Antibody Fv variants against the bacterial UPF0235 protein DMD35_15285

The starting design was an antibody Fv that sat with loops from both chains against the bacterial UPF0235 protein DMD35_15285. All structures and binding outcomes here were computed, not measured.

Target: MRVDVKGTVVRVAVHVQPRASRSEIIGQHGAALKVRLQAPPVEGAANEALVRLLADSLGVPQRSVRVVAGAISRSKMVEVEGTTEDAVRALALPRNVTRRRSDG

Starting design: VH: EVQLVQSGAEVKKPGSSVKVSCKASGYGFTNFNIHWVRQAPGQGLEWIGEIDPGDGKTNYNQKFKDRATLTVDKSTSTAYMELSSLRSEDTAVYYCAREMGLAGGAVAFLIWGQGTLVTVSS VL: DIQMTQSPSSVSASVGDRVTITCKASQGVDNALAWYQQKPGKSPKLLIYAAGVLQSGVPSRFSDSGSGTDFTLTISSLQPEDFATYFCQQSESLPWTFGGGTKVEIK

Co-folded model of the target and the binder:
Amino acid sequence: MRVDVKGTVVRVAVHVQPRASRSEIIGQHGAALKVRLQAPPVEGAANEALVRLLADSLGVPQRSVRVVAGAISRSKMVEVEGTTEDAVRALALPRNVTRRRSDG
Amino acid sequence: EVQLVQSGAEVKKPGSSVKVSCKASGYGFTNFNIHWVRQAPGQGLEWIGEIDPGDGKTNYNQKFKDRATLTVDKSTSTAYMELSSLRSEDTAVYYCAREMGLAGGAVAFLIWGQGTLVTVSS
Amino acid sequence: DIQMTQSPSSVSASVGDRVTITCKASQGVDNALAWYQQKPGKSPKLLIYAAGVLQSGVPSRFSDSGSGTDFTLTISSLQPEDFATYFCQQSESLPWTFGGGTKVEIK
Repeated sequence: MRVDVKGTVVRVAVHVQPRASRSEIIGQHGAALKVRLQAPPVEGAANEALVRLLADSLGVPQRSVRVVAGAISRSKMVEVEGTTEDAVRALALPRNVTRRRSDG
Repeated sequence: EVQLVQSGAEVKKPGSSVKVSCKASGYGFTNFNIHWVRQAPGQGLEWIGEIDPGDGKTNYNQKFKDRATLTVDKSTSTAYMELSSLRSEDTAVYYCAREMGLAGGAVAFLIWGQGTLVTVSS
Repeated sequence: DIQMTQSPSSVSASVGDRVTITCKASQGVDNALAWYQQKPGKSPKLLIYAAGVLQSGVPSRFSDSGSGTDFTLTISSLQPEDFATYFCQQSESLPWTFGGGTKVEIK
């Protein structure tokens, strides 16, 4: 997964799957962080959902997270202040952990 | 501000049940599992179980699976833990906690409620 | 169940000391290890997760090392606010389990 540090900002590529039943980080998609987003079909809603998800996951304010490229694309570039390269990489850390998720 | 606010302390008799609430605010309630962890006086932490607030699915520590029930109310962003057939050794502080949502299935508890003391005595 | 064994159970230390706390898992936990700080009457606070990633807002004097079964939390220069109890936690396999805790006390 490609994660770049630009001064005080960590930059990461994100691949978005829209119209999910909940927003969640699901792993890697090539060099990008793979996420599912629960967002209504209105303009900008996916970017708002992405910003909220990443901020909530990293424990930073929403204002610290910005979509800087790919606003209308599934392939987005996101910048985060107040985090580290290691923290962003850990969001998609590949693990062989058995964790049961039940269907509703 | 992201918060988990729990219901107040309870005193219970052996054989009864307790239901502790955990109201979430400041984040996407259905996006992260809620976990319940207890701590007996002077002792370590013990994981009770978790619930997915989106679909209500649960995983329980086998130690508690016959006595613990985890539920959510999405309309109020509130999680509940009910523990039945209480014994004196159930005296503990009960915490709700929200996970970080790491993709690989690892669980770390980023946001904690303030804790609810449950005292079981005759 | 994976047992998490912490040592020592307590340590007496002075401000400025280097403090190390060990955590040993009964089975390999890969990097699925977290550390928490807990002060009396307070809920735990996440310090480190994924066996070495410092949570946002946690001072850099906190670090960990290790992998698999053996992990060490280090406080490089103890501060007055660091007197607390510390717990490790694994999330490799259910049920999630915690170490018994290490109390860091003023000498």

Binder residues carry H: (heavy) or L: (light), target residues have no prefix, and numbering is sequential along each chain. In CDR-H3, H:Leu102 lay against Leu91, while H:Ala103 rested on the strand residues Ile25 and Ile26. H:Phe32 covered the helical Asp56 and Ser57. Salt bridges joined H:Asp52 to Arg22, H:Glu50 and H:Glu99 to Arg99, and L:Glu92 to Arg95.

Round 1 tried H:Gly28Thr in CDR-H1, where the glycine grazed Arg52 and Asp56. With this swap, the binder was predicted to bind more tightly, and the variant became the working design. Threonine touched the same pair just as lightly, so the contacts did not explain the gain, though replacing a flexible glycine may have steadied the loop.

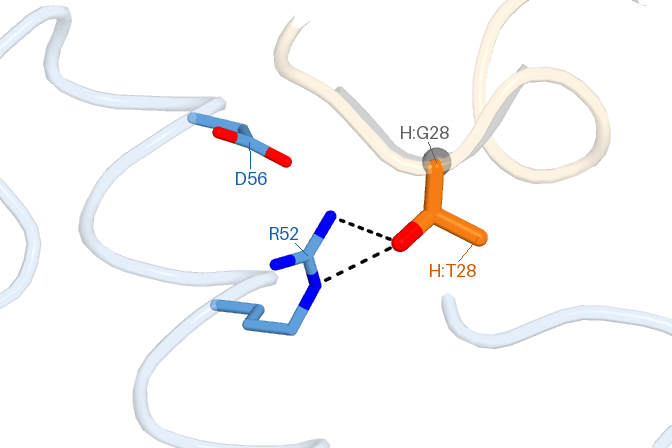
H:Gly28Thr beside Arg52 and Asp56, with the old residue gray, the new one orange and target residues blue. Throughout, dashed lines are the polar contacts of just the one model drawn; a bond that most other predictions lack is treated as absent in the text.

Round 2 tried H:Ala106Ile in CDR-H3, where the alanine lay against Arg95. Predicted binding strength stayed about level, and the swap was not kept. Isoleucine also lay against Arg95, and H:Ala103 picked up Ala92, but the extra bulk apparently added little.

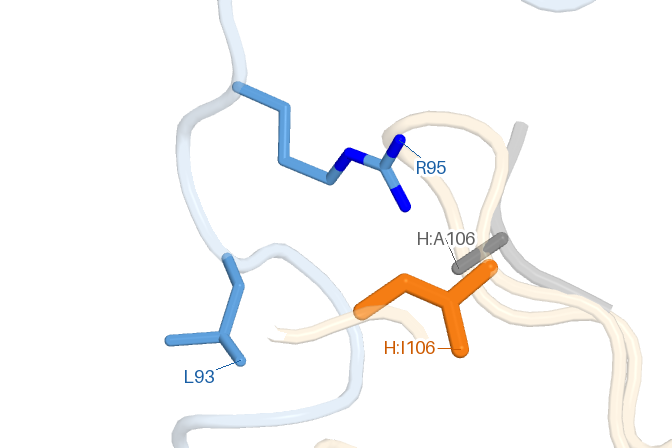
H:Ala106Ile beside Leu93 and Arg95.

Round 3 tried H:Met100Leu + H:Ala106Gln in CDR-H3. The methionine brushed Ser57, and the alanine met Arg95. The pair sharply reduced modelled affinity and was dropped. The variant could not be placed reliably on the target, leaving no contacts to show which swap was responsible.

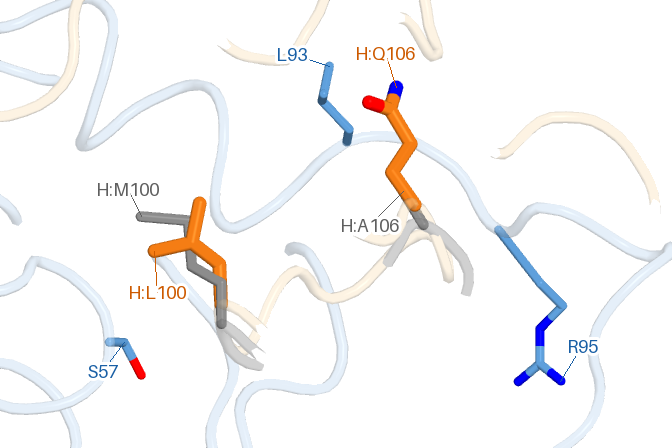
H:Met100Leu + H:Ala106Gln with Ser57, Leu93 and Arg95.

Round 4 tried L:Leu94Arg in CDR-L3, where the leucine rested on Arg100. Computed binding came out about equal to that of the working design, which stayed. The arginine found no stable partner, and H:Glu99 lost its salt bridge to Arg99, while H:Ala103 gained Ala92. The arginine-rich target loop may have turned the new charge away, though at little apparent cost.

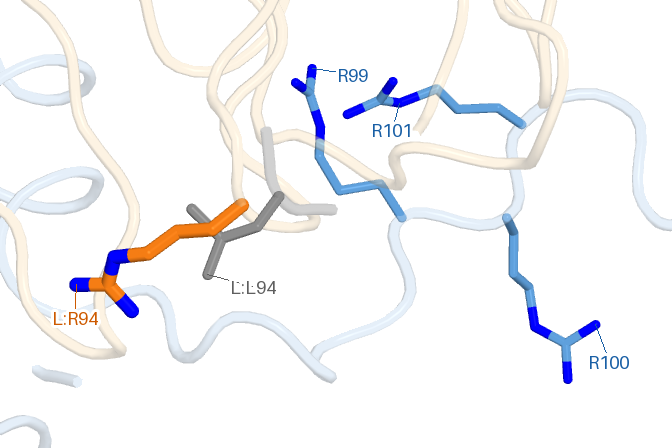
L:Leu94Arg near Arg99, Arg100 and Arg101.

Round 5 tried H:Gly105Lys + H:Leu110Tyr in CDR-H3. The glycine skimmed Val97 and Arg99, and the leucine skimmed Asp56, Ser57 and Gly59. The variant was predicted to bind less strongly than the working design and was set aside. Lysine lay against Arg95 and tyrosine against Gly59, while L:Ser56 lost its hydrogen bond to the Gly82 backbone. Repulsion between lysine and Arg95 was plausible, but neither swap was tested alone.

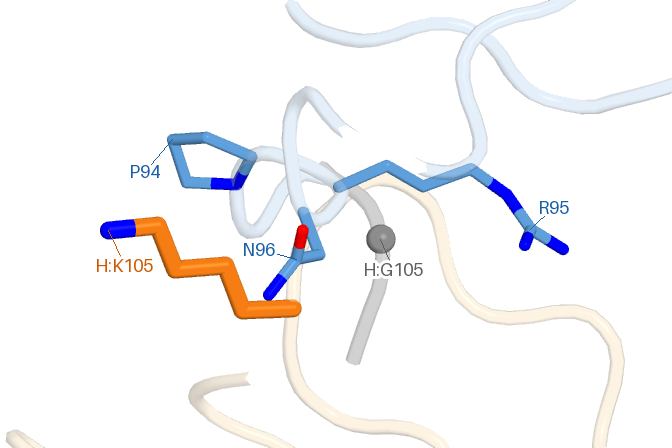
H:Gly105Lys near Pro94, Arg95 and Asn96, with the old binder laid onto the new pose.

Round 6 tried H:Thr30Ile + L:Glu92Gln. The CDR-H1 threonine grazed Arg22 and Gln38, and the CDR-L3 glutamate formed a salt bridge with Arg95. With both in place, the binder was predicted to bind far more tightly, and this became the working design. Isoleucine lay against Arg22 and hydrogen-bonded to it through its own backbone. Glutamine bonded to the Asn96 backbone and paired main chains with Thr98. Either site, or both, could have supplied a gain that outweighed the lost salt bridge.

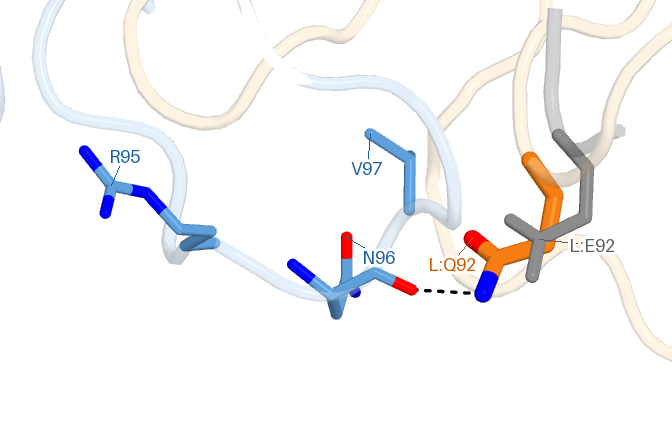
L:Glu92Gln beside Arg95, Asn96 and Val97.

Round 7 tried H:Ala106Leu + L:Tyr49Glu. The alanine now brushed Val97 and Arg99, and the framework tyrosine brushed the helical Ala87 and Ala90. Predicted binding strength shrank greatly, and neither swap was kept. No dependable pose emerged. A carboxylate beside two nonpolar alanines may have been costly, but its effect could not be separated from the leucine's.

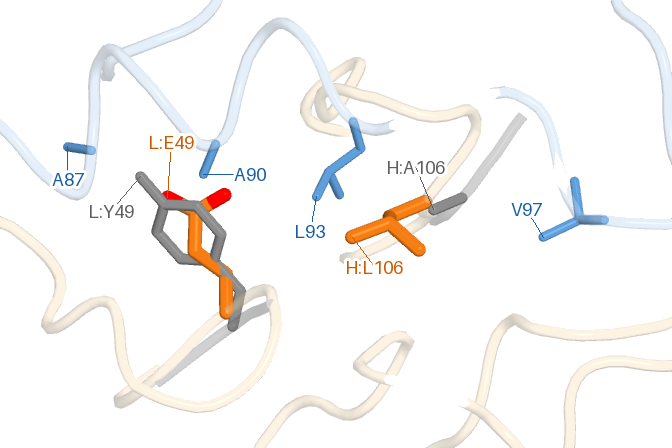
H:Ala106Leu + L:Tyr49Glu laid onto the earlier pose, near Ala87, Ala90, Leu93 and Val97.

Round 8 tried L:Asn31Val in CDR-L1, where the asparagine by then only grazed Leu93. The swap was roughly neutral for modelled affinity and was not carried forward. Valine made similarly faint contact with Arg95, suggesting that neither side chain contributed much.

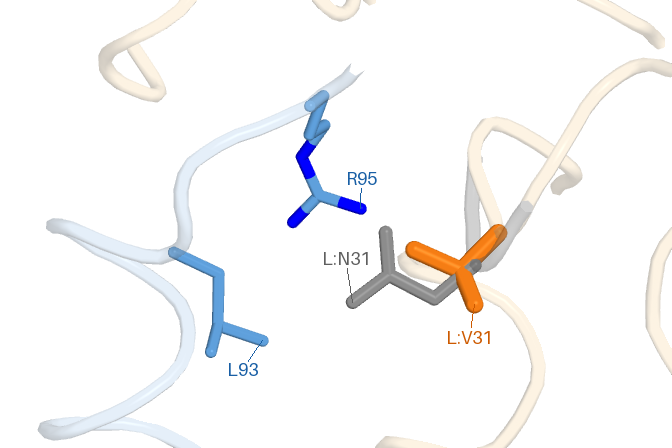
L:Asn31Val near Leu93 and Arg95.

Round 9 tried H:Asn31Asp + L:Gln92Tyr. The CDR-H1 asparagine sat against Ser23 and hydrogen-bonded to its backbone, while the glutamine held Asn96 and Thr98. Computed binding came out far weaker than for the working design, which stayed. Aspartate preserved the Ser23 contacts, whereas tyrosine bonded to Asn96 through its own backbone and lost Thr98. That loss, the ring's bulk or the cost of partly burying aspartate could each have contributed.

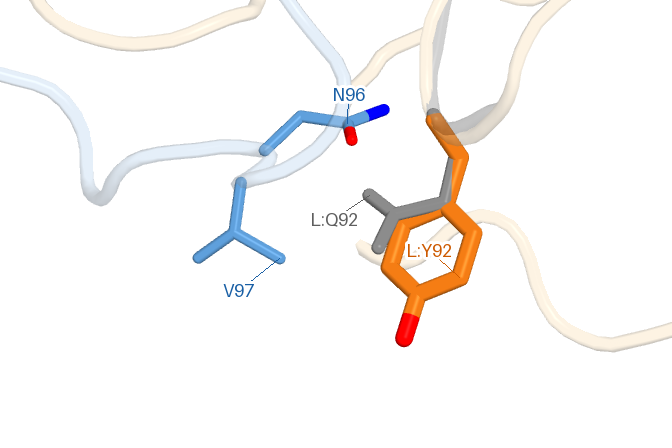
L:Gln92Tyr beside Asn96 and Val97.

Round 10 tried H:Tyr27Glu in CDR-H1, where the tyrosine lightly touched Asp56. The variant was predicted to bind much less strongly than the working design and was dropped. Glutamate formed a salt bridge with Arg52, and H:Thr28 and H:Arg98 gained contacts with Asp56, but H:Ile30 lost its backbone hydrogen bond to Arg22. The aromatic ring may have supported a loop shape worth more than the added contacts.

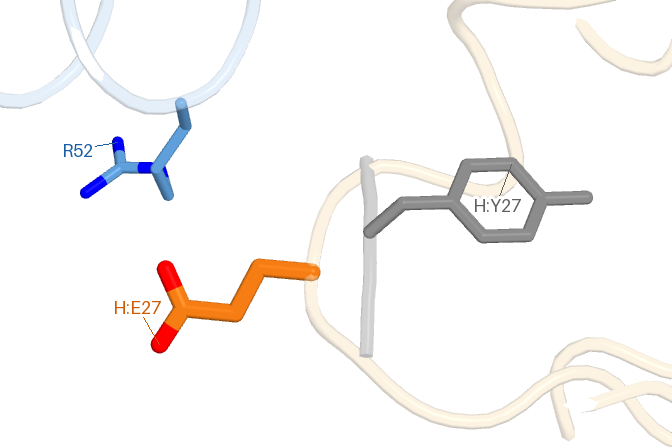
H:Tyr27Glu near Arg52, with the old binder laid onto the new pose.

Round 11 tried L:Gln92Thr, replacing the glutamine bonded to Asn96 and Thr98. With this swap, the binder was expected to bind about as before, and glutamine was retained. Threonine merely brushed Arg95 and Val97, while the L:Ser91 backbone gained a hydrogen bond to Arg95. The glutamine's bonds thus seemed replaceable, making their loss alone an unlikely explanation for round 9.

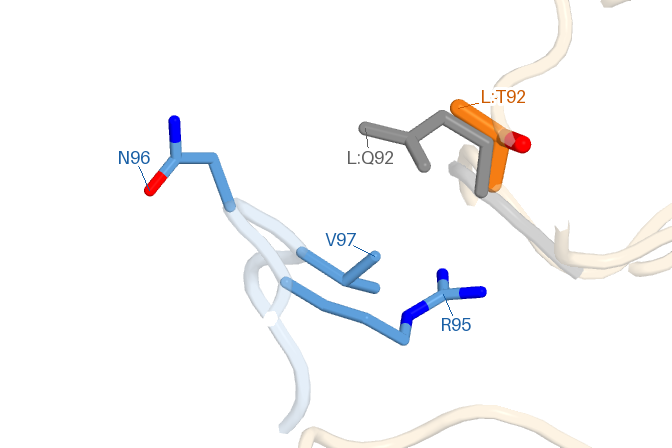
L:Gln92Thr beside Arg95, Asn96 and Val97.

Round 12 tried H:Asn31Thr + H:Ala103Pro. The asparagine held Ser23, while the alanine nestled against Ile25, Ile26 and Ala92 and shared a main-chain hydrogen bond with Leu91. The pair greatly reduced predicted affinity and was discarded. The variant's placement was uncertain. Proline lacks an amide hydrogen and restricts the backbone, so it may have broken the Leu91 pairing, although the threonine could also have mattered.

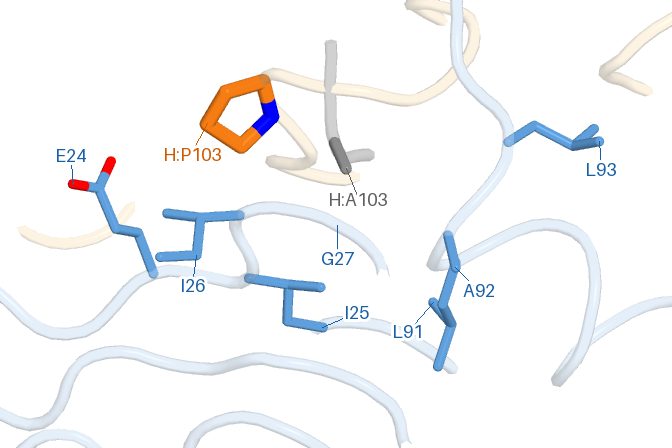
H:Ala103Pro among Ile25, Ile26, Leu91 and Ala92.

Round 13 tried H:Ala106Ile + H:Leu110Arg. The alanine skimmed Val97 and Arg99, and the leucine skimmed Asp56, Ser57 and Gly59. Computed binding came out stronger, and the variant became the working design. Arginine hydrogen-bonded to the Asp56 and Ser57 backbones and lay along Leu58 and Gly59. Isoleucine met Arg95, the H:Gly104 backbone bonded to that same residue, and L:Leu94 settled against Arg100. Arginine probably suited the exposed carbonyls at the helix end. H:Ala106Ile alone had been neutral in round 2, but on an earlier design, so it may still have contributed here.

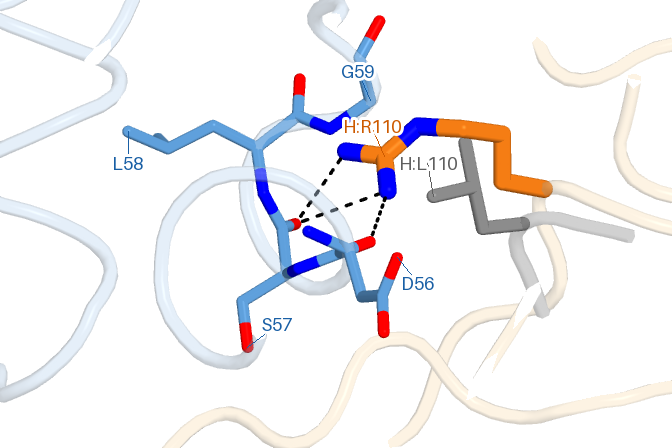
H:Leu110Arg beside Asp56, Ser57, Leu58 and Gly59.

Round 14 tried L:Ala32Val in CDR-L1, where the alanine grazed Arg95. The variant was predicted to bind less strongly than the working design and was not kept. Valine made no lasting target contact, although H:Ile106 and L:Asn31 both gained Leu93. The contacts gave no clear cause, but the branched side chain may have crowded neighboring loops.

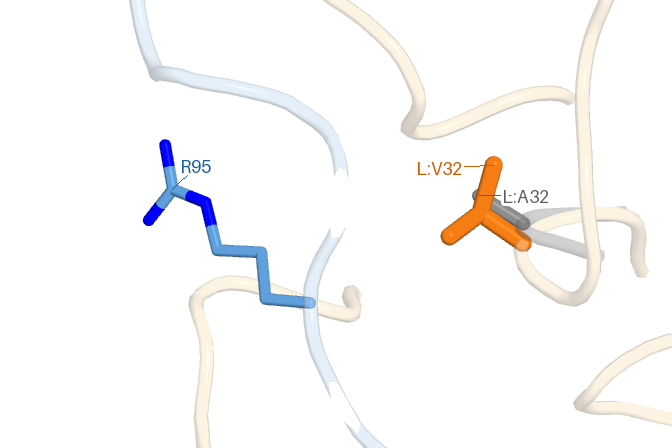
L:Ala32Val near Arg95.

Round 15 tried H:Gly101Tyr + L:Ala50Met. The CDR-H3 glycine brushed Ile25 and Ser57, and the CDR-L2 alanine brushed Ala90 and Leu93. Predicted binding strength fell steeply, and the working design stayed. No reliable pose was found, perhaps because one or both sites lacked room for a large side chain.

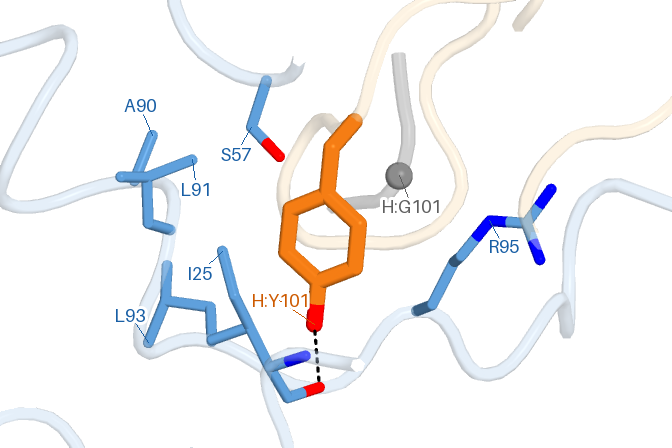
H:Gly101Tyr among Ile25, Ser57, Ala90, Leu91, Leu93 and Arg95.

The best design overall came from round 13 and carried H:Gly28Thr + H:Thr30Ile + H:Ala106Ile + H:Leu110Arg + L:Glu92Gln. It was predicted to bind far better than the start, with a confidently modelled interface.

Final design: VH: EVQLVQSGAEVKKPGSSVKVSCKASGYTFINFNIHWVRQAPGQGLEWIGEIDPGDGKTNYNQKFKDRATLTVDKSTSTAYMELSSLRSEDTAVYYCAREMGLAGGIVAFRIWGQGTLVTVSS VL: DIQMTQSPSSVSASVGDRVTITCKASQGVDNALAWYQQKPGKSPKLLIYAAGVLQSGVPSRFSDSGSGTDFTLTISSLQPEDFATYFCQQSQSLPWTFGGGTKVEIK

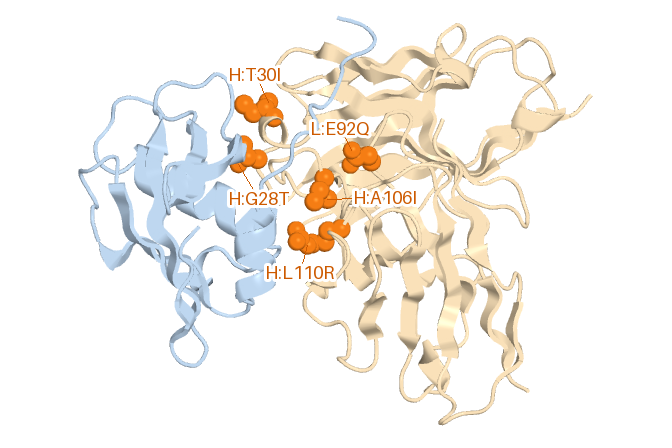
The whole final complex, with the target pale blue, the binder pale orange and side chains that differ from the start as orange spheres.

The predictions favored a binder that met the target's loop arginines with both charge and nonpolar packing. The acidic H:Asp52 paired with Arg22 and Arg101, H:Glu50 and H:Glu99 with Arg99, and L:Asp30 with Arg95, while H:Ile30, H:Ile106 and L:Leu94 lay against Arg22, Arg95 and Arg100, respectively. H:Leu102 and the small H:Ala103 covered the hydrophobic patch of Ile25, Ile26 and Leu91. Around Asp56, the favored arrangement was the aromatic H:Phe32 with H:Arg98 and H:Arg110 bonding to the target backbone. The predictions also favored threonine over glycine at H:28 and tyrosine over glutamate at H:27, and accepted a neutral polar glutamine or threonine at L:92. They disfavored enlarging L:Ala32 to valine. On the less certain evidence of paired swaps, they argued against replacing H:Asn31 or H:Met100, and against proline at H:103, lysine at H:105, glutamate at L:49 and bulky residues at H:101, L:50 or L:92.